Engineer: A helix of the E. coli transcription antitermination protein NusB presents a tyrosine among several acidic residues. That patch is the site for an antibody Fv.

Target: MKPAARRRARECAVQALYSWQLSQNDIADVEYQFLAEQDVKDVDVLYFRELLAGVATNTAYLDGLMKPYLSRLLEELGQVEKAVLRIALYELSKRSDVPYKVAINEAIELAKSFGAEDSHKFVNGVLDKAAPVIRPNKK

Starting Fv: VH: EVQLVQSGAEVKKPGESLKISCKGSGYTFTDRAIGWVRQMPGKGLEWMGIIFPEKGVARYSPSFQGQVTISADKSITTAYLQWSSLKASDTAMYYCARAGRGFSLDYWGQGTLVTVSS VL: DIVMTQTPLSSPVTLGQPASISCRSSQSLLSLYGFNALSWLQQRPGQPPRLLIYDASNRYSGVPDRFSGSGAGTDFTLKISRVEAEDVGVYYCMQSLEAPHTFGGGTKVEIK

This is the structural model for those sequences.
Amino acid sequence: MKPAARRRARECAVQALYSWQLSQNDIADVEYQFLAEQDVKDVDVLYFRELLAGVATNTAYLDGLMKPYLSRLLEELGQVEKAVLRIALYELSKRSDVPYKVAINEAIELAKSFGAEDSHKFVNGVLDKAAPVIRPNKK
Amino acid sequence: EVQLVQSGAEVKKPGESLKISCKGSGYTFTDRAIGWVRQMPGKGLEWMGIIFPEKGVARYSPSFQGQVTISADKSITTAYLQWSSLKASDTAMYYCARAGRGFSLDYWGQGTLVTVSS
Amino acid sequence: DIVMTQTPLSSPVTLGQPASISCRSSQSLLSLYGFNALSWLQQRPGQPPRLLIYDASNRYSGVPDRFSGSGAGTDFTLKISRVEAEDVGVYYCMQSLEAPHTFGGGTKVEIK
């Protein structure tokens, strides 16, 4: 509910999705272990779980939303960039309560916090093209 | 090839301390959590808690919180269950088990019988 | 805590006949990911428990196909299609949806 707690939830989701993308473990086990091992007192835990479940159960759909705008193969994306884009596209396509600009700005901030030096430029470039297709009214 | 080998049976008196061990082999120890399960004589199974060996974080059933300590030493692939002051009611078989998919318990140690009597 | 209730407490069965064990949970075990966090364990006399079924219906490696799990939500069943002498023991359900993980009270399968 609180914006700061939701931002913490997105940050946790990037880290958990990173682990999931690199492992052969089920997303539910990744989530369980993450919540057991981490201090989550300032995290919107329900939103964190929503993001993990939303991305993991819609992965093919979300990847399909970004593929036309990738300059390289999906498999060649950095794991942070992939996780950040999946979260943003989930919010844009499935969470009408998350404003258009918020979903994009939060993705850029996640890429700055967790990605390589230019990851935020890459993420922004992809979302600039994908987001208007998902939400033509930009709301 | 996955094995969990527990330390041997213990006969103790009330008030004594005890630390029993569970050594894992045949897998990457830090990849899987280890759970501890109590079985009192003639009774069913009770989940005591779990440890995640990579960071050494333990979580306890409320019934056992503050009663035991669960720990791990990943350098020797070993988990521990420890009492600071045993009670007669701690007499039981204690199992360690590895968490597999869905945190099902897919490999079990042979058990450690702890007998606490005066 | 999620309470797990098993029935029957004892199931005497003629060799070669089926056995059926019920497990009910005090709340749904259906995860956000669409699977049920329920497993079945077998404990033969004098032995540690052994995993039979995970995710309500998936047989663990090396478990004979006469064992099957079914059910969803709050109601689950373990079936042994043809009981053999080696199937004597106590069977437990366990939920792992949330900590503390909890077991059913056990069902003793014995040959009559």

Analyst: That is Y32, with D26, D29, E31 and E37 nearby. Binder residues carry VH or VL, the rest are NusB's, and numbering is sequential along each chain. All structures and outcomes here are computed predictions, not measurements. Each variant is compared with the template, the best design so far.

Engineer: With VH F103→V, is binding tightened or loosened?

Analyst: Greatly loosened, by the look of the prediction. VH F103 lies against D29 and Y32, and with valine no reliable binding arrangement emerges. The shorter side chain probably cannot cover the same surface.

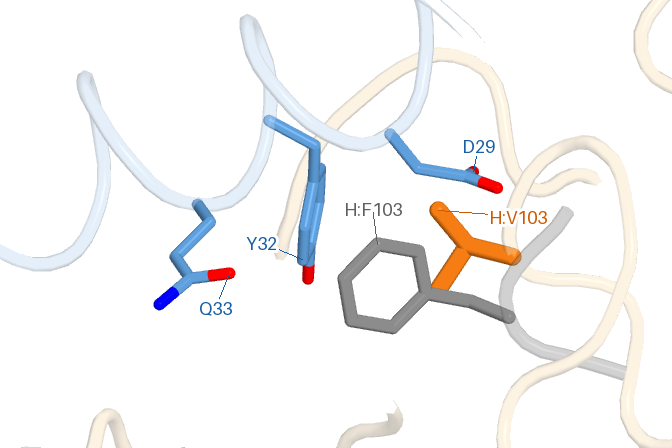
VH F103→V, old side chain gray and new orange, with target D29, Y32 and Q33 in blue. The close-ups each come from a single predicted structure, whose polar contacts are dashed; the text follows the consensus of the predictions, so the two can differ.

Engineer: Is VL Y33→M worth making?

Analyst: Probably not; binding is predicted to fall. The tyrosine touches I27, A28, E31 and A53 and hydrogen-bonds to E31. Methionine keeps I27 and A53 but shifts toward A56 and T57, apparently a poor exchange.

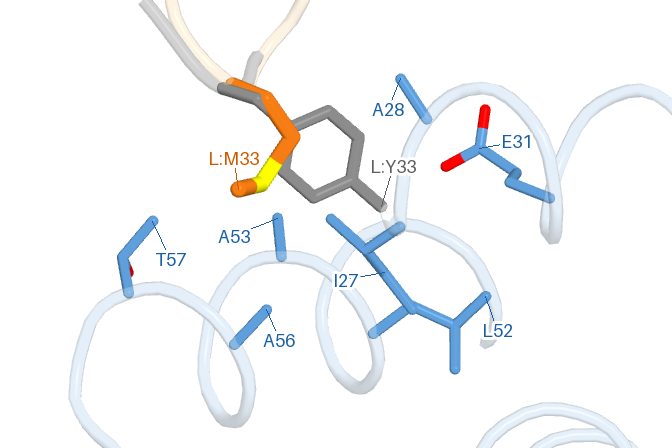
VL Y33→M with target I27, A28, E31, A53, A56 and T57.

Engineer: Does the VH F103→K variant lose or gain affinity?

Analyst: It loses a great deal of predicted affinity, and the Fv has no dependable placement. Lysine might seem suited to acidic D29, but charge appears not to replace a ring against Y32.

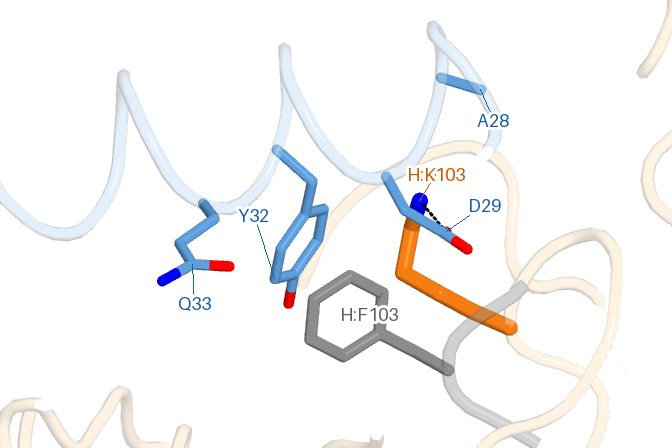
VH F103→K with target A28, D29, Y32 and Q33.

Engineer: Do VH R101→Y and VL A99→I together tighten or loosen binding?

Analyst: They loosen it sharply in the prediction, leaving no credible complex. Tyrosine cannot reproduce VH R101's salt bridge to D26, and isoleucine adds bulk where VL A99 only grazes Y32. Either could be responsible.

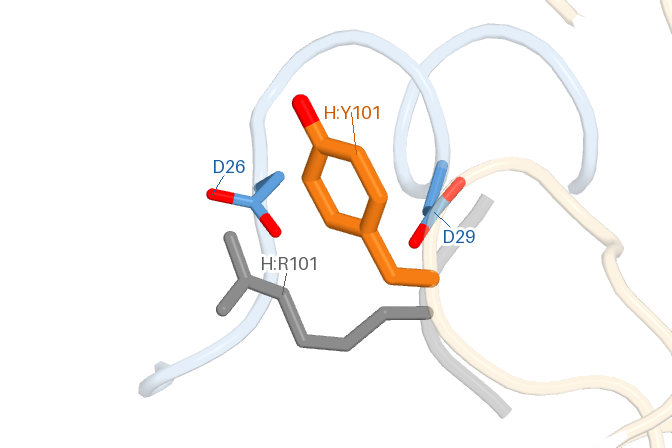
VH R101→Y with target D26 and D29.

Engineer: What about VH K55→Y with VL H101→V? Worth it?

Analyst: Probably not; a large fall in binding is predicted, and the arrangement becomes uncertain. VH K55 rests against E37, while VL H101 both touches and hydrogen-bonds to Y32. Valine's side chain cannot make that bond, a plausible cause, though the substitutions are not separated.

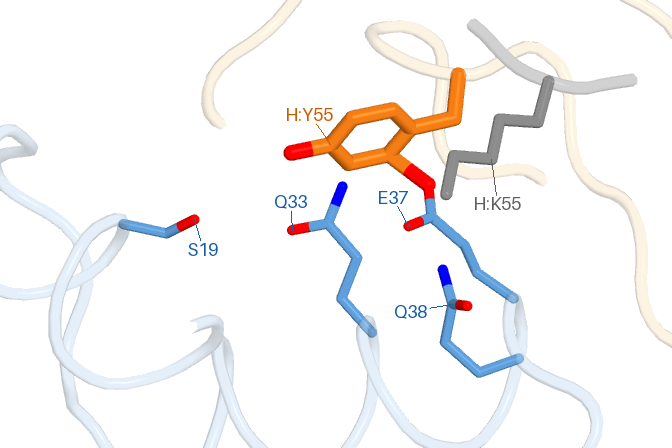
VH K55→Y with target Q33, E37 and Q38.

Engineer: Relative to the template, does VH F103→N lose or gain affinity?

Analyst: It is predicted to lose heavily, again without a trustworthy complex. Branched, charged and neutral polar replacements all fare badly, suggesting that the surface at D29 and Y32 favors a broad aromatic side chain.

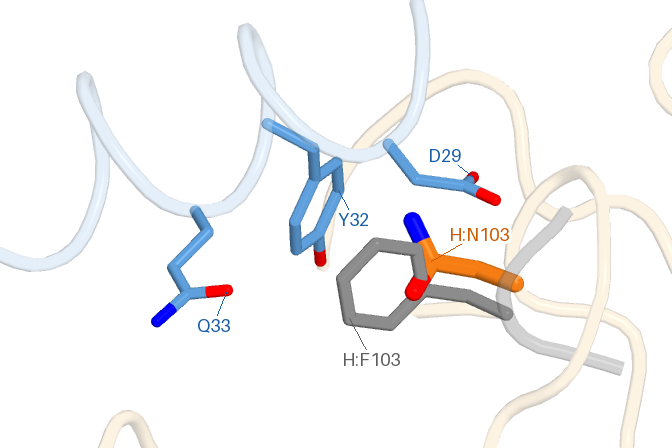
VH F103→N with target D29, Y32 and Q33.

Engineer: With VH K55→N, is binding tighter or looser?

Analyst: Seemingly neither, as modelled. Asparagine keeps the contact with E37 and adds a hydrogen bond to it. Elsewhere, VH R32 gains a hydrogen bond to N25 and VL H101 loses its packing against Y32. These shifts may cancel, and the lysine stays.

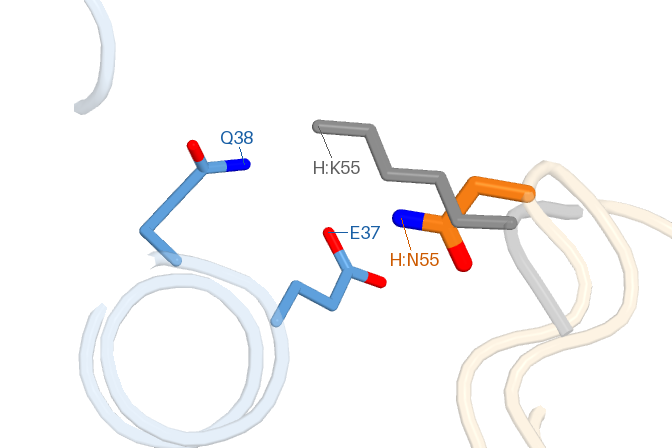
VH K55→N with target E37 and Q38.

Engineer: Is VH K55→R plus VL Y33→A worthwhile?

Analyst: Not for binding; little change is expected. Arginine meets E37 as lysine does. Alanine gives up the E31 hydrogen bond and only brushes I27, A53 and T57. Either arginine compensates or the tyrosine is dispensable, so losing that bond may not explain the methionine result. The starting Fv remains the template.

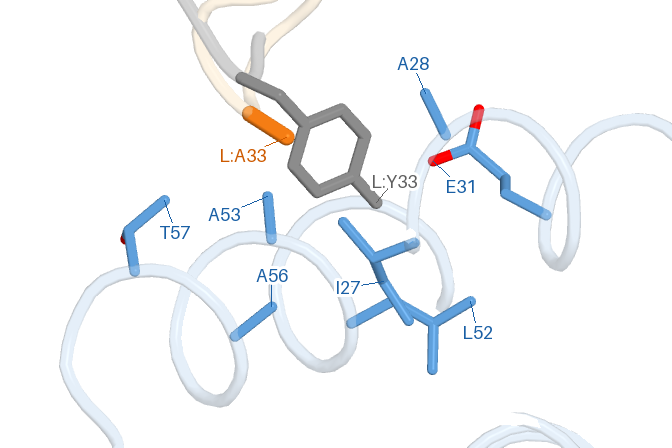
VL Y33→A with target I27, A28, E31, A53 and T57.

Engineer: Does the variant with VH D31→A and VH G102→R lose or gain affinity?

Analyst: It gains predicted affinity and becomes the template. VH R102 keeps glycine's backbone hydrogen bond to D29, and its side chain lies along D26 and forms a salt bridge with it. VH position 31 has no lasting contact either way, though removing an acid could ease repulsion from this acidic site. The salt bridge is the more visible explanation, but neither substitution is isolated.

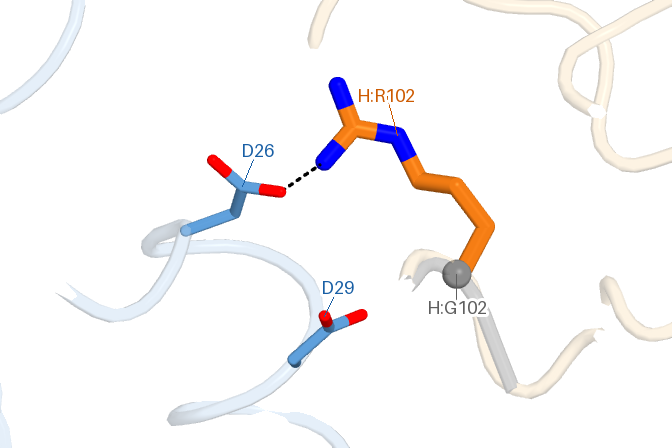
VH G102→R with target D26 and D29.

Engineer: With VL H101→E, is binding tightened or loosened?

Analyst: Tightened, going by the prediction, so it is carried forward. Glutamate touches and hydrogen-bonds to Y32 as histidine does, and its carboxylate may be a better acceptor for the hydroxyl. VH R59 and VL Y33 gain hydrogen bonds to the backbones of L35 and A53 respectively, and VL E98 gains a salt bridge to R49. These may outweigh the packing lost by VH F52 on Y32, VH K55 on E37 and VH R102 on D26.

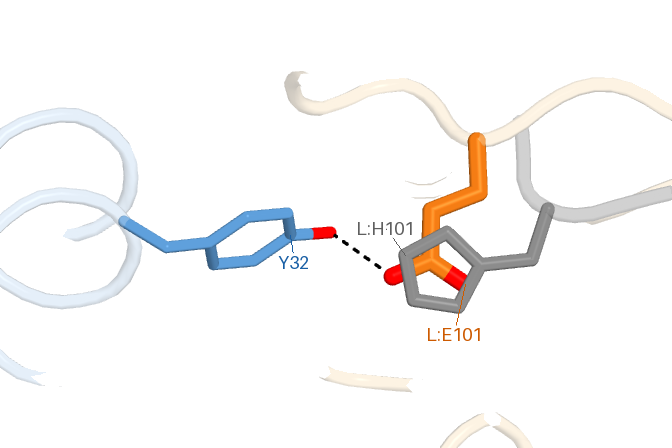
VL H101→E with target Y32.

Engineer: Would VH S104→R be worth it?

Analyst: Probably not; weaker binding is predicted, so the template stands. Neither residue holds a contact from this CDR-H3 position. VH R32 gains a salt bridge to D29, and some packing on Y32 and E31 is added, but the two new backbone hydrogen bonds and the R49 salt bridge disappear. The effect looks indirect.

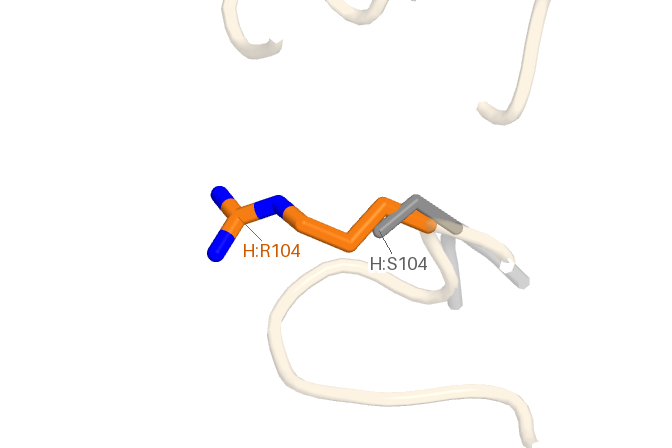
VH S104→R, with no target residue close enough to draw.

Engineer: Does pairing VH A99→P with VH S104→R lose or gain affinity?

Analyst: It gains, as computed, and both enter the template. Neither position steadily touches NusB, before or after. VH I50 and VH F52 now meet Y32, and VH R102 settles against D26 again, while the L35 and A53 hydrogen bonds and VH F103's contact with D29 go. Since the arginine alone does worse, proline appears to make the difference, perhaps by constraining the base of CDR-H3. Whether proline needs the arginine is unknown.

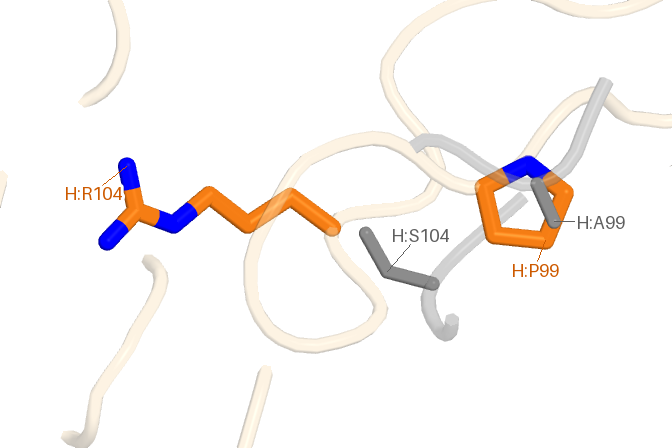
VH A99→P and VH S104→R, with no target residue close enough to draw.

Engineer: With VL A56→G and VL E101→H, is binding tighter or looser?

Analyst: Much looser in the prediction, so neither is kept. VL position 56 has no steady contact, and histidine still touches and hydrogen-bonds to Y32. VL L97 loses its backbone hydrogen bond to R49, but other contacts appear, including a salt bridge from VH K55 to E37, so contacts hardly explain the size of the fall. Losing glutamate may contribute, as may a more flexible CDR-L2.

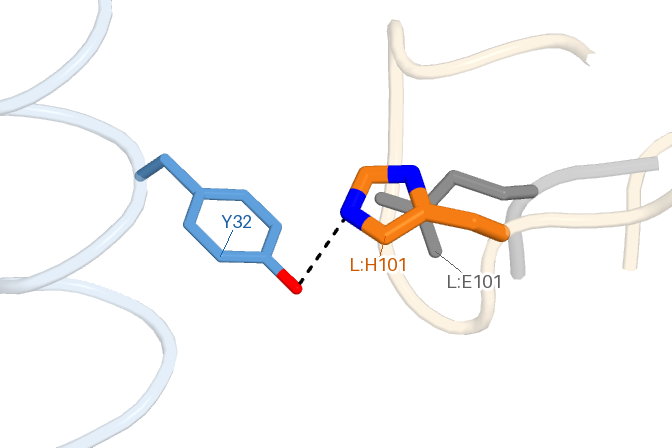
VL E101→H with target Y32.

Engineer: Is VH V57→H worth making?

Analyst: Not for binding; it is expected to stay about the same, and valine is retained. Both side chains rest against E37. VH R32 gains a salt bridge to D29 while VH I50 loses touch with Y32, possibly an even trade.

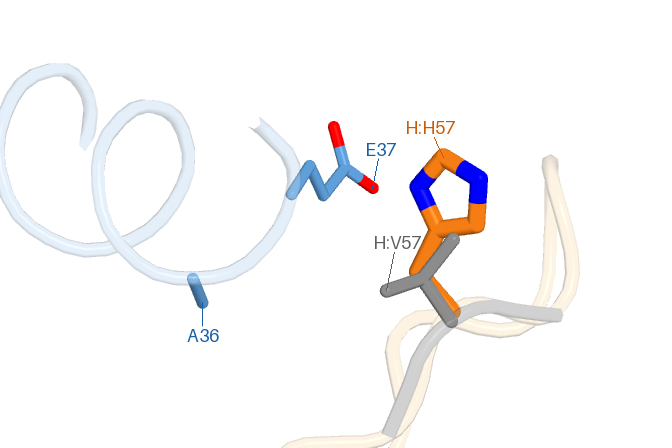
VH V57→H with target A36 and E37.

Engineer: Which design comes out best overall?

Analyst: The one carrying VH D31→A, VH A99→P, VH G102→R, VH S104→R and VL H101→E. It is predicted to bind far better than the starting Fv, with a confidently modelled interface.

Final Fv: VH: EVQLVQSGAEVKKPGESLKISCKGSGYTFTARAIGWVRQMPGKGLEWMGIIFPEKGVARYSPSFQGQVTISADKSITTAYLQWSSLKASDTAMYYCARPGRRFRLDYWGQGTLVTVSS VL: DIVMTQTPLSSPVTLGQPASISCRSSQSLLSLYGFNALSWLQQRPGQPPRLLIYDASNRYSGVPDRFSGSGAGTDFTLKISRVEAEDVGVYYCMQSLEAPETFGGGTKVEIK

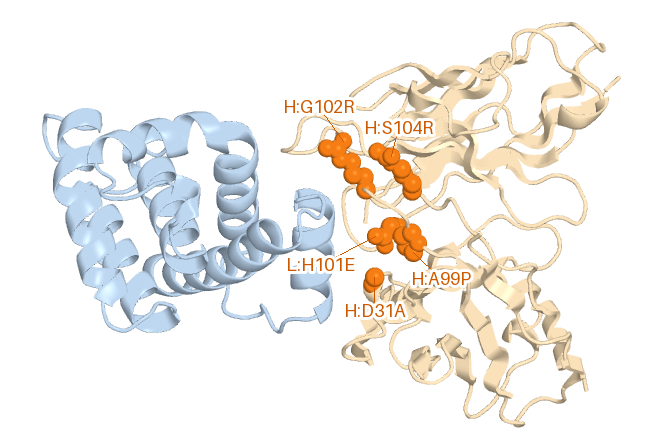
The final complex, with NusB pale blue, the Fv pale orange and side chains that differ from the start as orange spheres.

Engineer: What does this target want from a binder?

Analyst: The predictions favor surrounding Y32 with hydrophobic side chains, here VH I50, VH F52 and especially aromatic VH F103, with glutamate at VL 101 as its hydrogen-bond partner. They favor arginines at VH 101 and VH 102 facing D26, a backbone hydrogen bond to D29, and proline at VH 99 when VH 104 is arginine.

Alongside, VL L32, VL Y33 and VL F35 cover the nonpolar patch of I27, A28 and A53, and the VL L97 backbone holds R49. The edge at E37 looks more tolerant, accepting asparagine at VH 55 or histidine at VH 57 without benefit.

The predictions argue against valine, lysine or asparagine at VH 103, methionine at VL 33, and arginine at VH 104 alone. Replacing VH R101 or putting valine at VL 101 also looks risky, though that evidence comes only from paired substitutions.